# Fitting a minibinder to a GspE N-terminal domain

How can a binder cover a surface where oily side chains lie beside charged ones? Burying hydrocarbon is generally favorable, but a charged group taken out of water needs a partner in return. That is the problem posed by this mostly helical site on a type II secretion system protein GspE N-terminal domain-containing protein from Planctomycetota.

Target sequence: MRFGEYLIKKGKIEESELEDALRFQREEHITLGVLAIREKALNNEQLSKILDCQREKGGLFGEIATDLGFLSKKVVDKLLILQKKKHNLIGEILVLYGAIGKEEMEEELRQFHEAAGRKK

The starting binder has 69 residues and three helices: SDREMEIALLIIILKYILEMGEERDPDSPKTQELMAQAEGILKEIQSVTSDEQVDALRQRAMAVRDGIR

Predicted structure:
Amino acid sequence: MRFGEYLIKKGKIEESELEDALRFQREEHITLGVLAIREKALNNEQLSKILDCQREKGGLFGEIATDLGFLSKKVVDKLLILQKKKHNLIGEILVLYGAIGKEEMEEELRQFHEAAGRKK
Amino acid sequence: SDREMEIALLIIILKYILEMGEERDPDSPKTQELMAQAEGILKEIQSVTSDEQVDALRQRAMAVRDGIR
Repeated sequence: MRFGEYLIKKGKIEESELEDALRFQREEHITLGVLAIREKALNNEQLSKILDCQREKGGLFGEIATDLGFLSKKVVDKLLILQKKKHNLIGEILVLYGAIGKEEMEEELRQFHEAAGRKK
Repeated sequence: SDREMEIALLIIILKYILEMGEERDPDSPKTQELMAQAEGILKEIQSVTSDEQVDALRQRAMAVRDGIR
């Protein structure tokens, strides 16, 4: 069971909120942007400039970040690996969306992982 | 740092709102007004100094998102 579905079952979010958050998560620039801030690889001014450039001219988030000199290729590659390995971004998007509080999301995520991790 | 992360996430969602407006109905006066509100919020974020200001901007951003949805 995925974390978003778990939250619906617990009555913490609605299906429409999860649908919107999943749509946002499918956008590469949203997930890389969240990861870059969480990893402290970008500040808010740099993030805003990358997103402006992407909206105006198109292109990939990581390529724009390296062209502007805000991230190295090595750091972009690390973020892409993190994006593929991590499944908890949906919780942070839901908090931003106002569907669940940050502290409540973190507690539910902890409980979700405990239930999933019984074998180990 | 919690304020900094919350501001970053607001920037991300507001930029995505602008992208949705351009994708869906960019010539609609309602969509253009909502996109202008998102731009205004992005400008105000630059001068935020308190958690109360961040919360107010977040509420406004969610209202814009709901209008474009």

All structures and outcomes here are computed from models of the interface, not measured. Each round edits the best binder so far, called the parent, and is compared with it.

## Round 1: I12→H

How does I12→H affect the bound state?

Result: Its predicted stability is about the same, so the parent stays. On binder helix 1, I12 rests against target I30, G33, V34 and L47. Histidine exchanges V34 for target L51 and hydrogen bonds to the backbone of target H29, which may offset the cost of burying a polar ring.

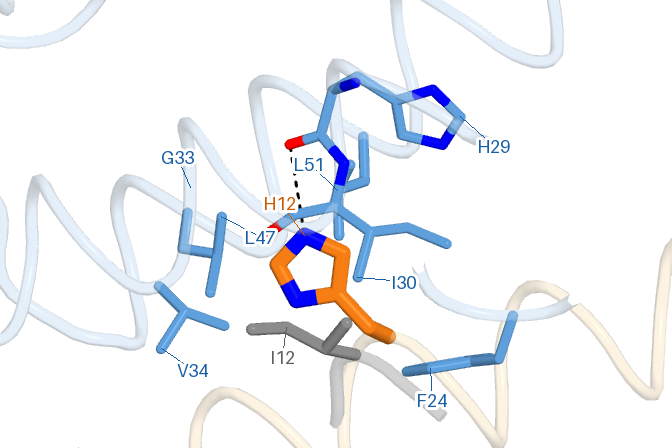
I12→H, with the old side chain gray, the new one orange, and target residues including H29, I30 and L47 blue. Dashes in these pictures mark polar contacts in a single prediction; only those that persist from model to model count as bonds in the text.

## Round 2: A8→R

The A8→R variant binds better than the parent: agree or disagree?

Result: Disagree; it is predicted to bind worse. A8, on helix 1, sits against target I37, and arginine cannot be placed reliably. The space probably suits something small.

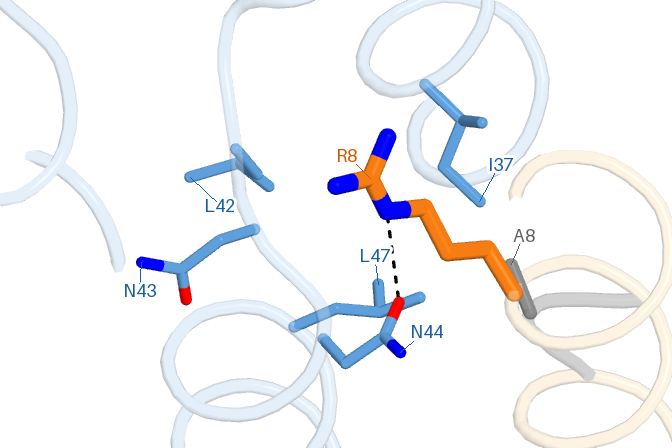
A8→R beside target I37, N44 and L47.

## Round 3: R58→K

Is R58→K a help, a hindrance, or neither for binding?

Result: Neither, by prediction, and arginine stays. On helix 3, R58 only grazes target V95, L96 and G98. Lysine leans on L96 and hydrogen bonds to the V95 backbone, suggesting that either long, positive side chain can serve.

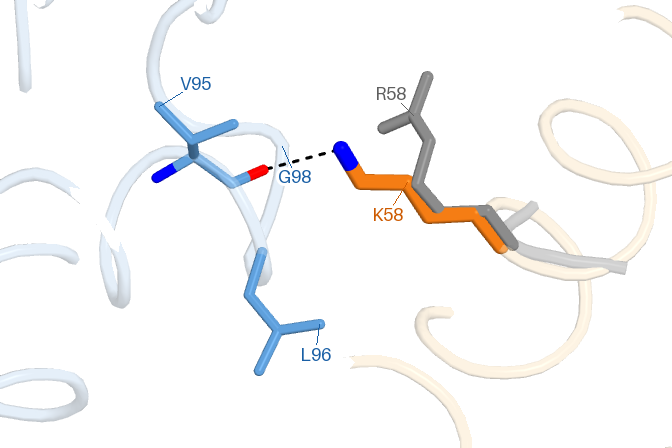
R58→K beside target V95, L96 and G98.

## Round 4: E19→K

Is the E19→K variant predicted to improve on the parent?

Result: Yes, an improvement, and it becomes the parent. On helix 1, E19 hydrogen bonds to target H29, whereas lysine merely brushes target R55. These contacts do not explain the gain, though a positive charge may be more welcome near acidic target E27.

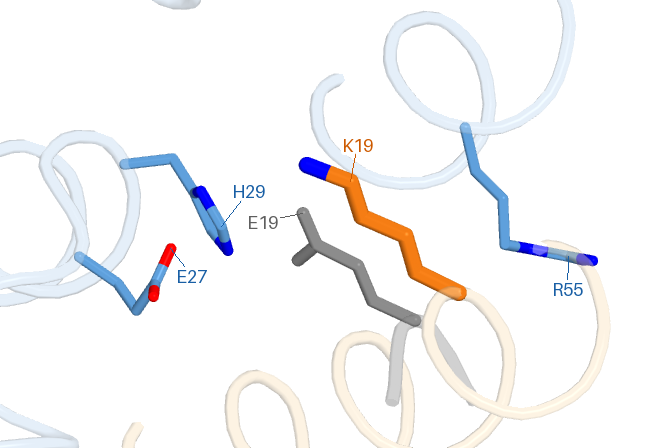
E19→K with target E27, H29 and R55.

## Round 5: I12→F and K19→Y

Would binding get stronger with I12→F and K19→Y?

Result: No, it is expected to weaken. In this parent, I12 touches target F24, I30 and L47, and K19 lies at the fringe of target R55. Neither new ring takes a dependable position. Crowding is plausible, but neither edit can be blamed individually.

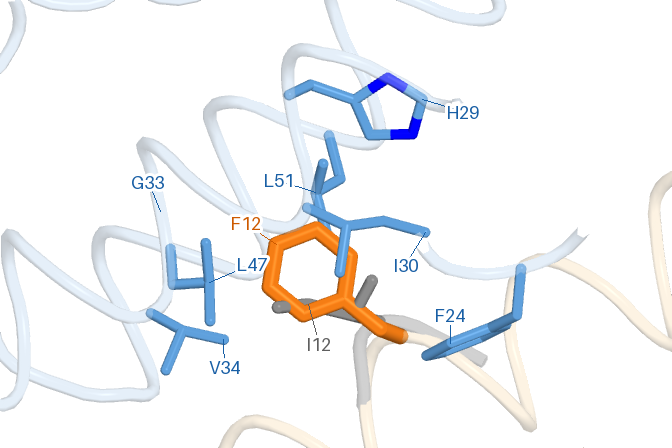
I12→F among target F24, I30, L47 and L51.

## Round 6: K15→F

What does K15→F do to the bound state?

Result: The modelled bound state is greatly stabilised, and the edit is carried forward. On helix 1, K15 touches target L51, hydrogen bonds to target S48 and forms a salt bridge with target D52. Phenylalanine gives up both polar links to lie against target L51, D52 and R55, while binder K19 gains a salt bridge to target E27. Covering this patch with a ring seems worth more than polar pairs that compete with water.

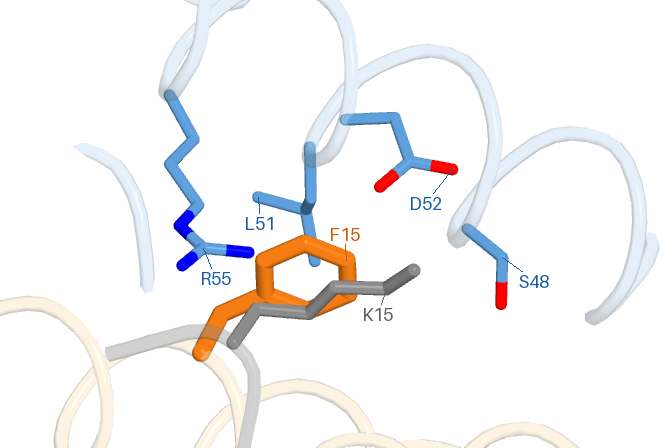
K15→F with target S48, L51, D52 and R55.

## Round 7: R58→M

R58→M makes a better binder than the parent: agree or disagree?

Result: Disagree; computed binding is worse. R58 now touches target L96 and hydrogen bonds to its backbone, whereas methionine makes no lasting contact. Since lysine is tolerated in round 3, a positive hydrogen bond donor appears to matter here.

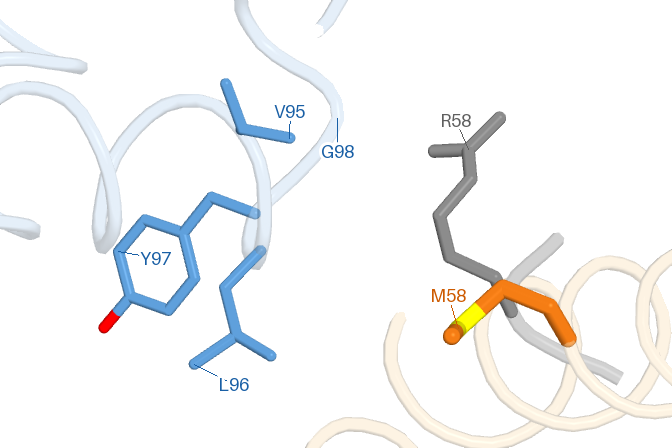
R58→M near target V95, L96 and Y97.

## Round 8: F15→N and Y16→R

What is the verdict on F15→N with Y16→R: help, hindrance, or neither?

Result: A predicted hindrance. Asparagine keeps target L51 and hydrogen bonds to target R55, but leaves target D52. Next door, binder Y16 lies against target F24 and E27; arginine keeps F24 and pairs with E27. Binder K19 and E39 lose their salt bridges to E27 and R55, so the new polar links may only replace existing ones, at the price of two rings.

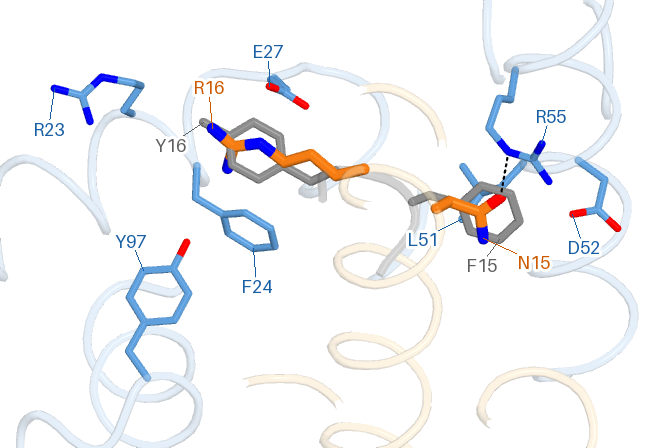
F15→N and Y16→R with target F24, E27, L51 and R55.

## Round 9: Y16→V and E39→F

Are Y16→V and E39→F together predicted to be an improvement?

Result: No, a large step backward. Valine keeps target F24 but touches target I30 instead of E27. On helix 2, phenylalanine still meets target R55 but cannot form the salt bridge that E39 makes. Either loss could contribute.

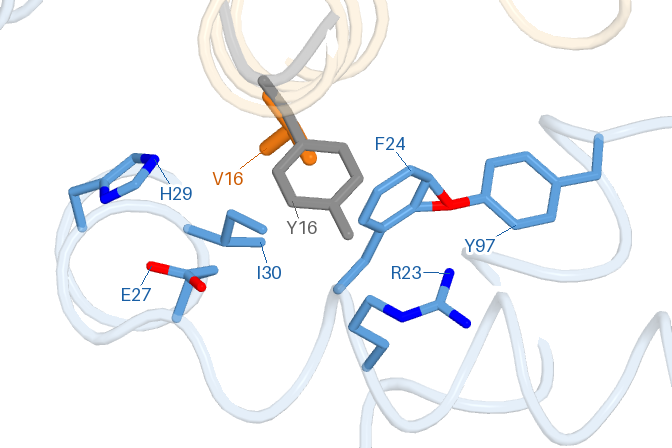
Y16→V beside target F24, E27 and I30.

## Round 10: A8→S

If the binder carried A8→S, would it bind more strongly?

Result: No, predicted binding weakens. Serine keeps alanine's contact with target I37 and adds a hydrogen bond to target N44. That bond may not repay taking a hydroxyl out of water. With arginine also worse, this position seems to prefer a small, nonpolar residue.

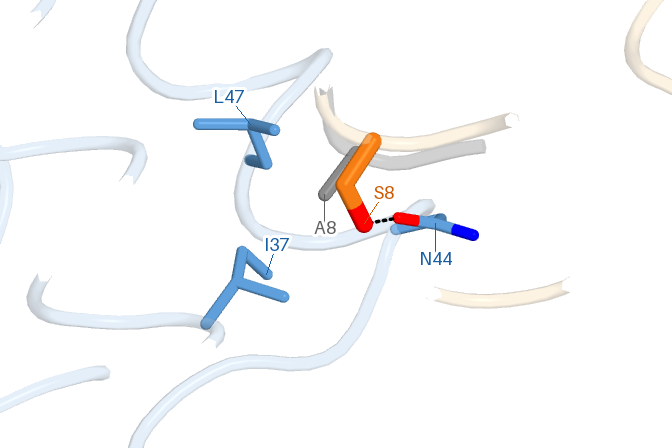
A8→S with target I37, N44 and L47.

## Round 11: Y16→I

How does the bound state respond to Y16→I?

Result: It is destabilised in the model. Like valine, isoleucine touches target F24 and I30 but loses tyrosine's contact with target E27. A shorter, branched side chain apparently cannot span the same surface.

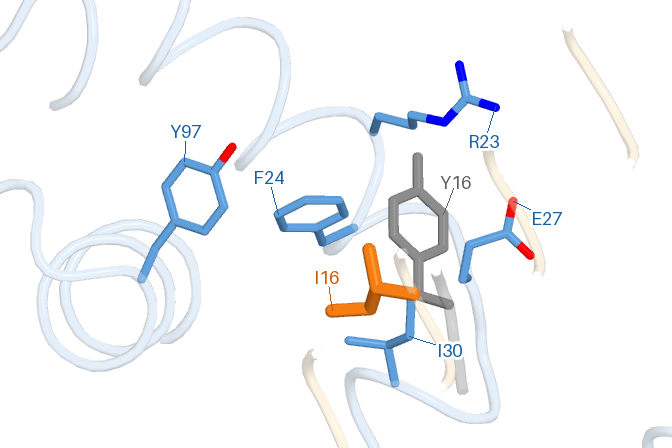
Y16→I near target F24, E27 and I30.

## Round 12: I11→E

The I11→E variant outperforms the parent: agree or disagree?

Result: Disagree; it is predicted to bind far worse. On helix 1, I11 fits against target N44, L47 and S48. Glutamate hydrogen bonds to S48 and reaches target L51, but leaves N44 and L47, and binder D2 loses its salt bridge to target K102. Partly burying an unpaired charge is a likely cost.

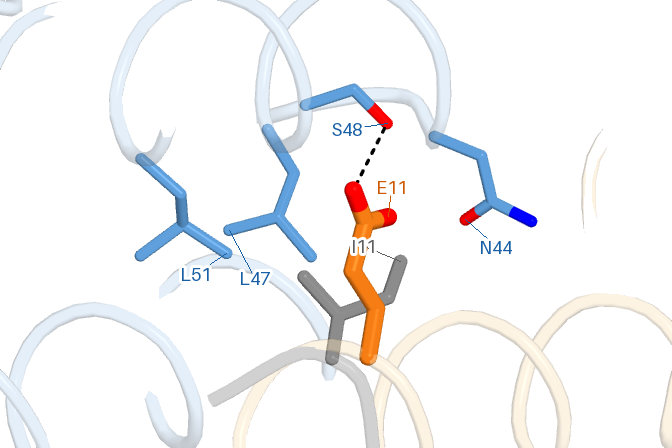
I11→E among target N44, L47, S48 and L51.

## Round 13: K19→Y and R65→Q

Do K19→Y and R65→Q help binding, hinder it, or do neither?

Result: They are predicted to hinder it. Tyrosine loses lysine's salt bridge to target E27 and finds no stable partner. On helix 3, glutamine touches target Y97 as R65 does, though binder R58 loses its backbone hydrogen bond to target L96. The missing salt bridge is a suspect, but the edits are not separated.

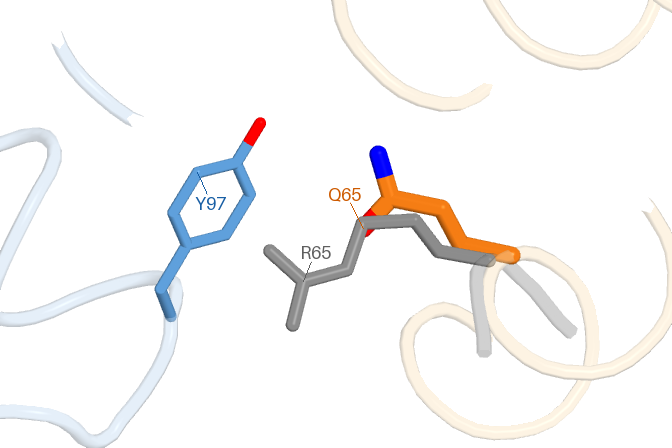
R65→Q beside target Y97.

## Round 14: Y16→F

Is the Y16→F variant predicted to improve on the parent?

Result: No, a step backward. The ring stays on target F24 but touches target R23 in place of E27. Only a hydroxyl is removed, so that group may help orient the ring or suit its polar surroundings, although no hydrogen bond from it to the target is seen.

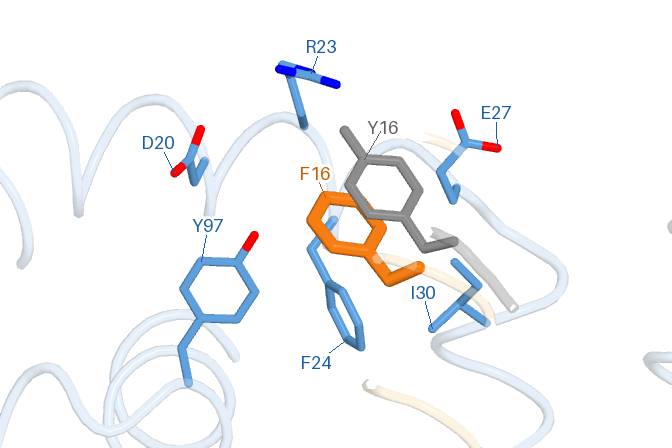
Y16→F with target R23, F24 and E27.

## Round 15: E22→W

Would E22→W strengthen binding?

Result: No, it is expected to weaken it. On helix 1, E22 forms a salt bridge with target R55, while tryptophan makes no consistent contact. The added bulk seems to offer nothing in return for the lost charge pair.

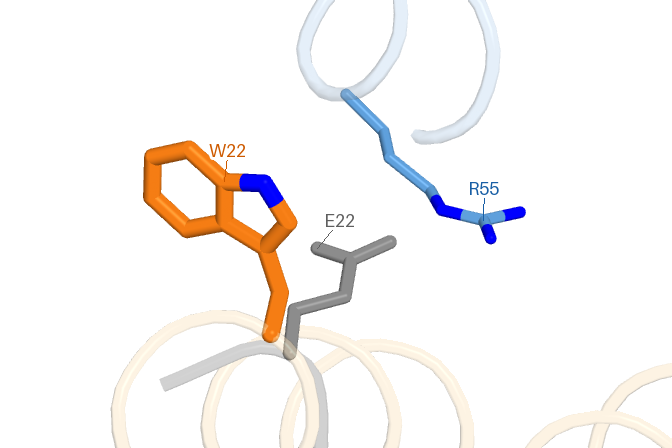
E22→W beside target R55.

## Round 16: I12→H and I13→H

What is the impact of I12→H with I13→H on the bound state?

Result: The bound state is predicted to be stabilised, and both edits enter the parent. H12 keeps isoleucine's contacts with target F24, I30 and L47 and adds L51. H13 keeps target F24, L96 and Y97 and adds a hydrogen bond to Y97. Binder L9 also moves from target V34 to F24, I93 and L96. I12→H alone is about neutral on an earlier parent, which points to H13 or the combination, but I13→H is untested alone.

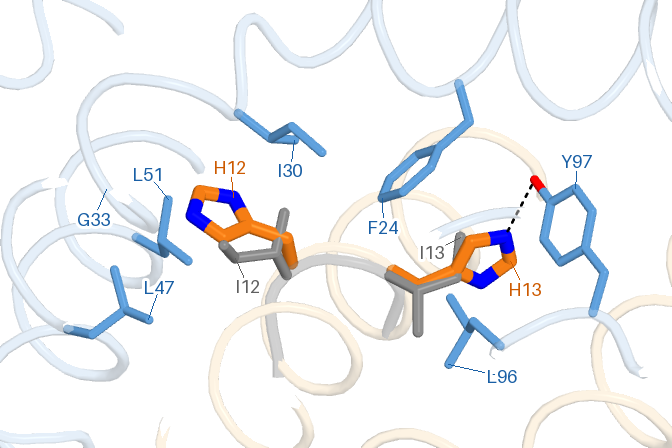
I12→H and I13→H with target F24, I30, L47, L96 and Y97.

## Round 17: L9→F

L9→F gives a better binder than the parent: agree or disagree?

Result: Disagree; modelled binding is worse. On helix 1, L9 nestles among target F24, E92, I93 and L96. Phenylalanine exchanges F24 and L96 for target I30, V34 and L89, and binder H13 loses its hydrogen bond to target Y97. The larger ring may disturb its neighbor's fit.

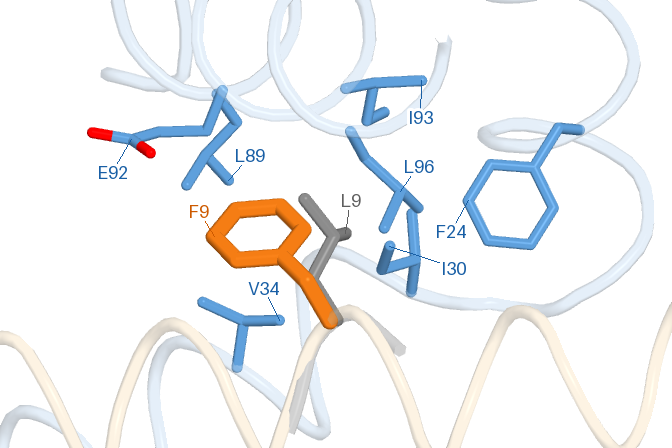
L9→F among target F24, V34, L89, I93 and L96.

## Round 18: H13→R and E22→S

Is H13→R with E22→S a help, a hindrance, or neither?

Result: A large hindrance, by prediction. Arginine stays on target L96 and hydrogen bonds to its backbone, but gives up histidine's contacts with target F24 and Y97. Serine loses the salt bridge from E22 to target R55. How the penalty divides between them is unknown.

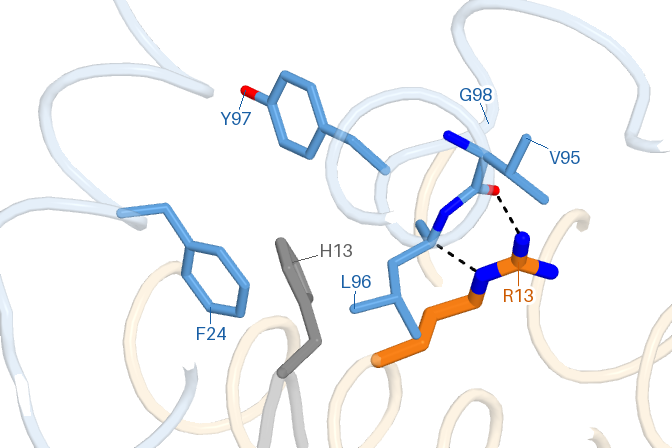
H13→R near target F24, L96 and Y97.

## Which design ranks highest?

The round 16 variant does. It carries I12→H, I13→H, K15→F and E19→K, has a confidently modelled interface, and is predicted to bind far better than the start.

Its sequence: SDREMEIALLIHHLFYILKMGEERDPDSPKTQELMAQAEGILKEIQSVTSDEQVDALRQRAMAVRDGIR

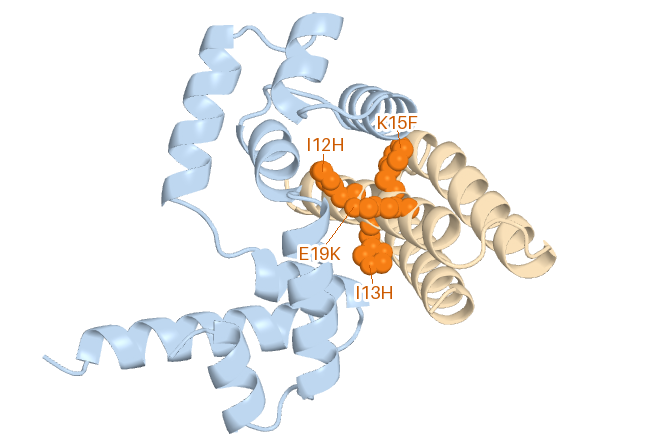
The whole final complex, with the target pale blue, the binder pale orange, and side chains that differ from the start as orange spheres.

## What does this target want from a binder?

The predictions favor a closely fitted helix 1, which carries most of the interface. They prefer a small alanine at binder position 8 against target I37, leucine at 9, and isoleucine at 11 against target L47. Phenylalanine at 15, over target L51, D52 and R55, brings the largest predicted gain. Histidines are favored as a pair at 12 and 13, where they preserve nonpolar contacts and add a hydrogen bond to target Y97. At 16, tyrosine spanning target F24 and E27 is the best residue tried.

Around this core, the predictions favor complementary charges: glutamates at binder positions 22 and 39 for target R55, lysine at 19 near target E27 and E28, and arginine or lysine at 58 for the target backbone at V95 and L96.

They argue against bulk or polarity at binder position 8, phenylalanine at 9, a negative charge at 11, short branched residues at 16, and trading the outer salt bridges for aromatic rings. A new hydrogen bond is not enough by itself: several variants gain one and are still predicted to bind worse.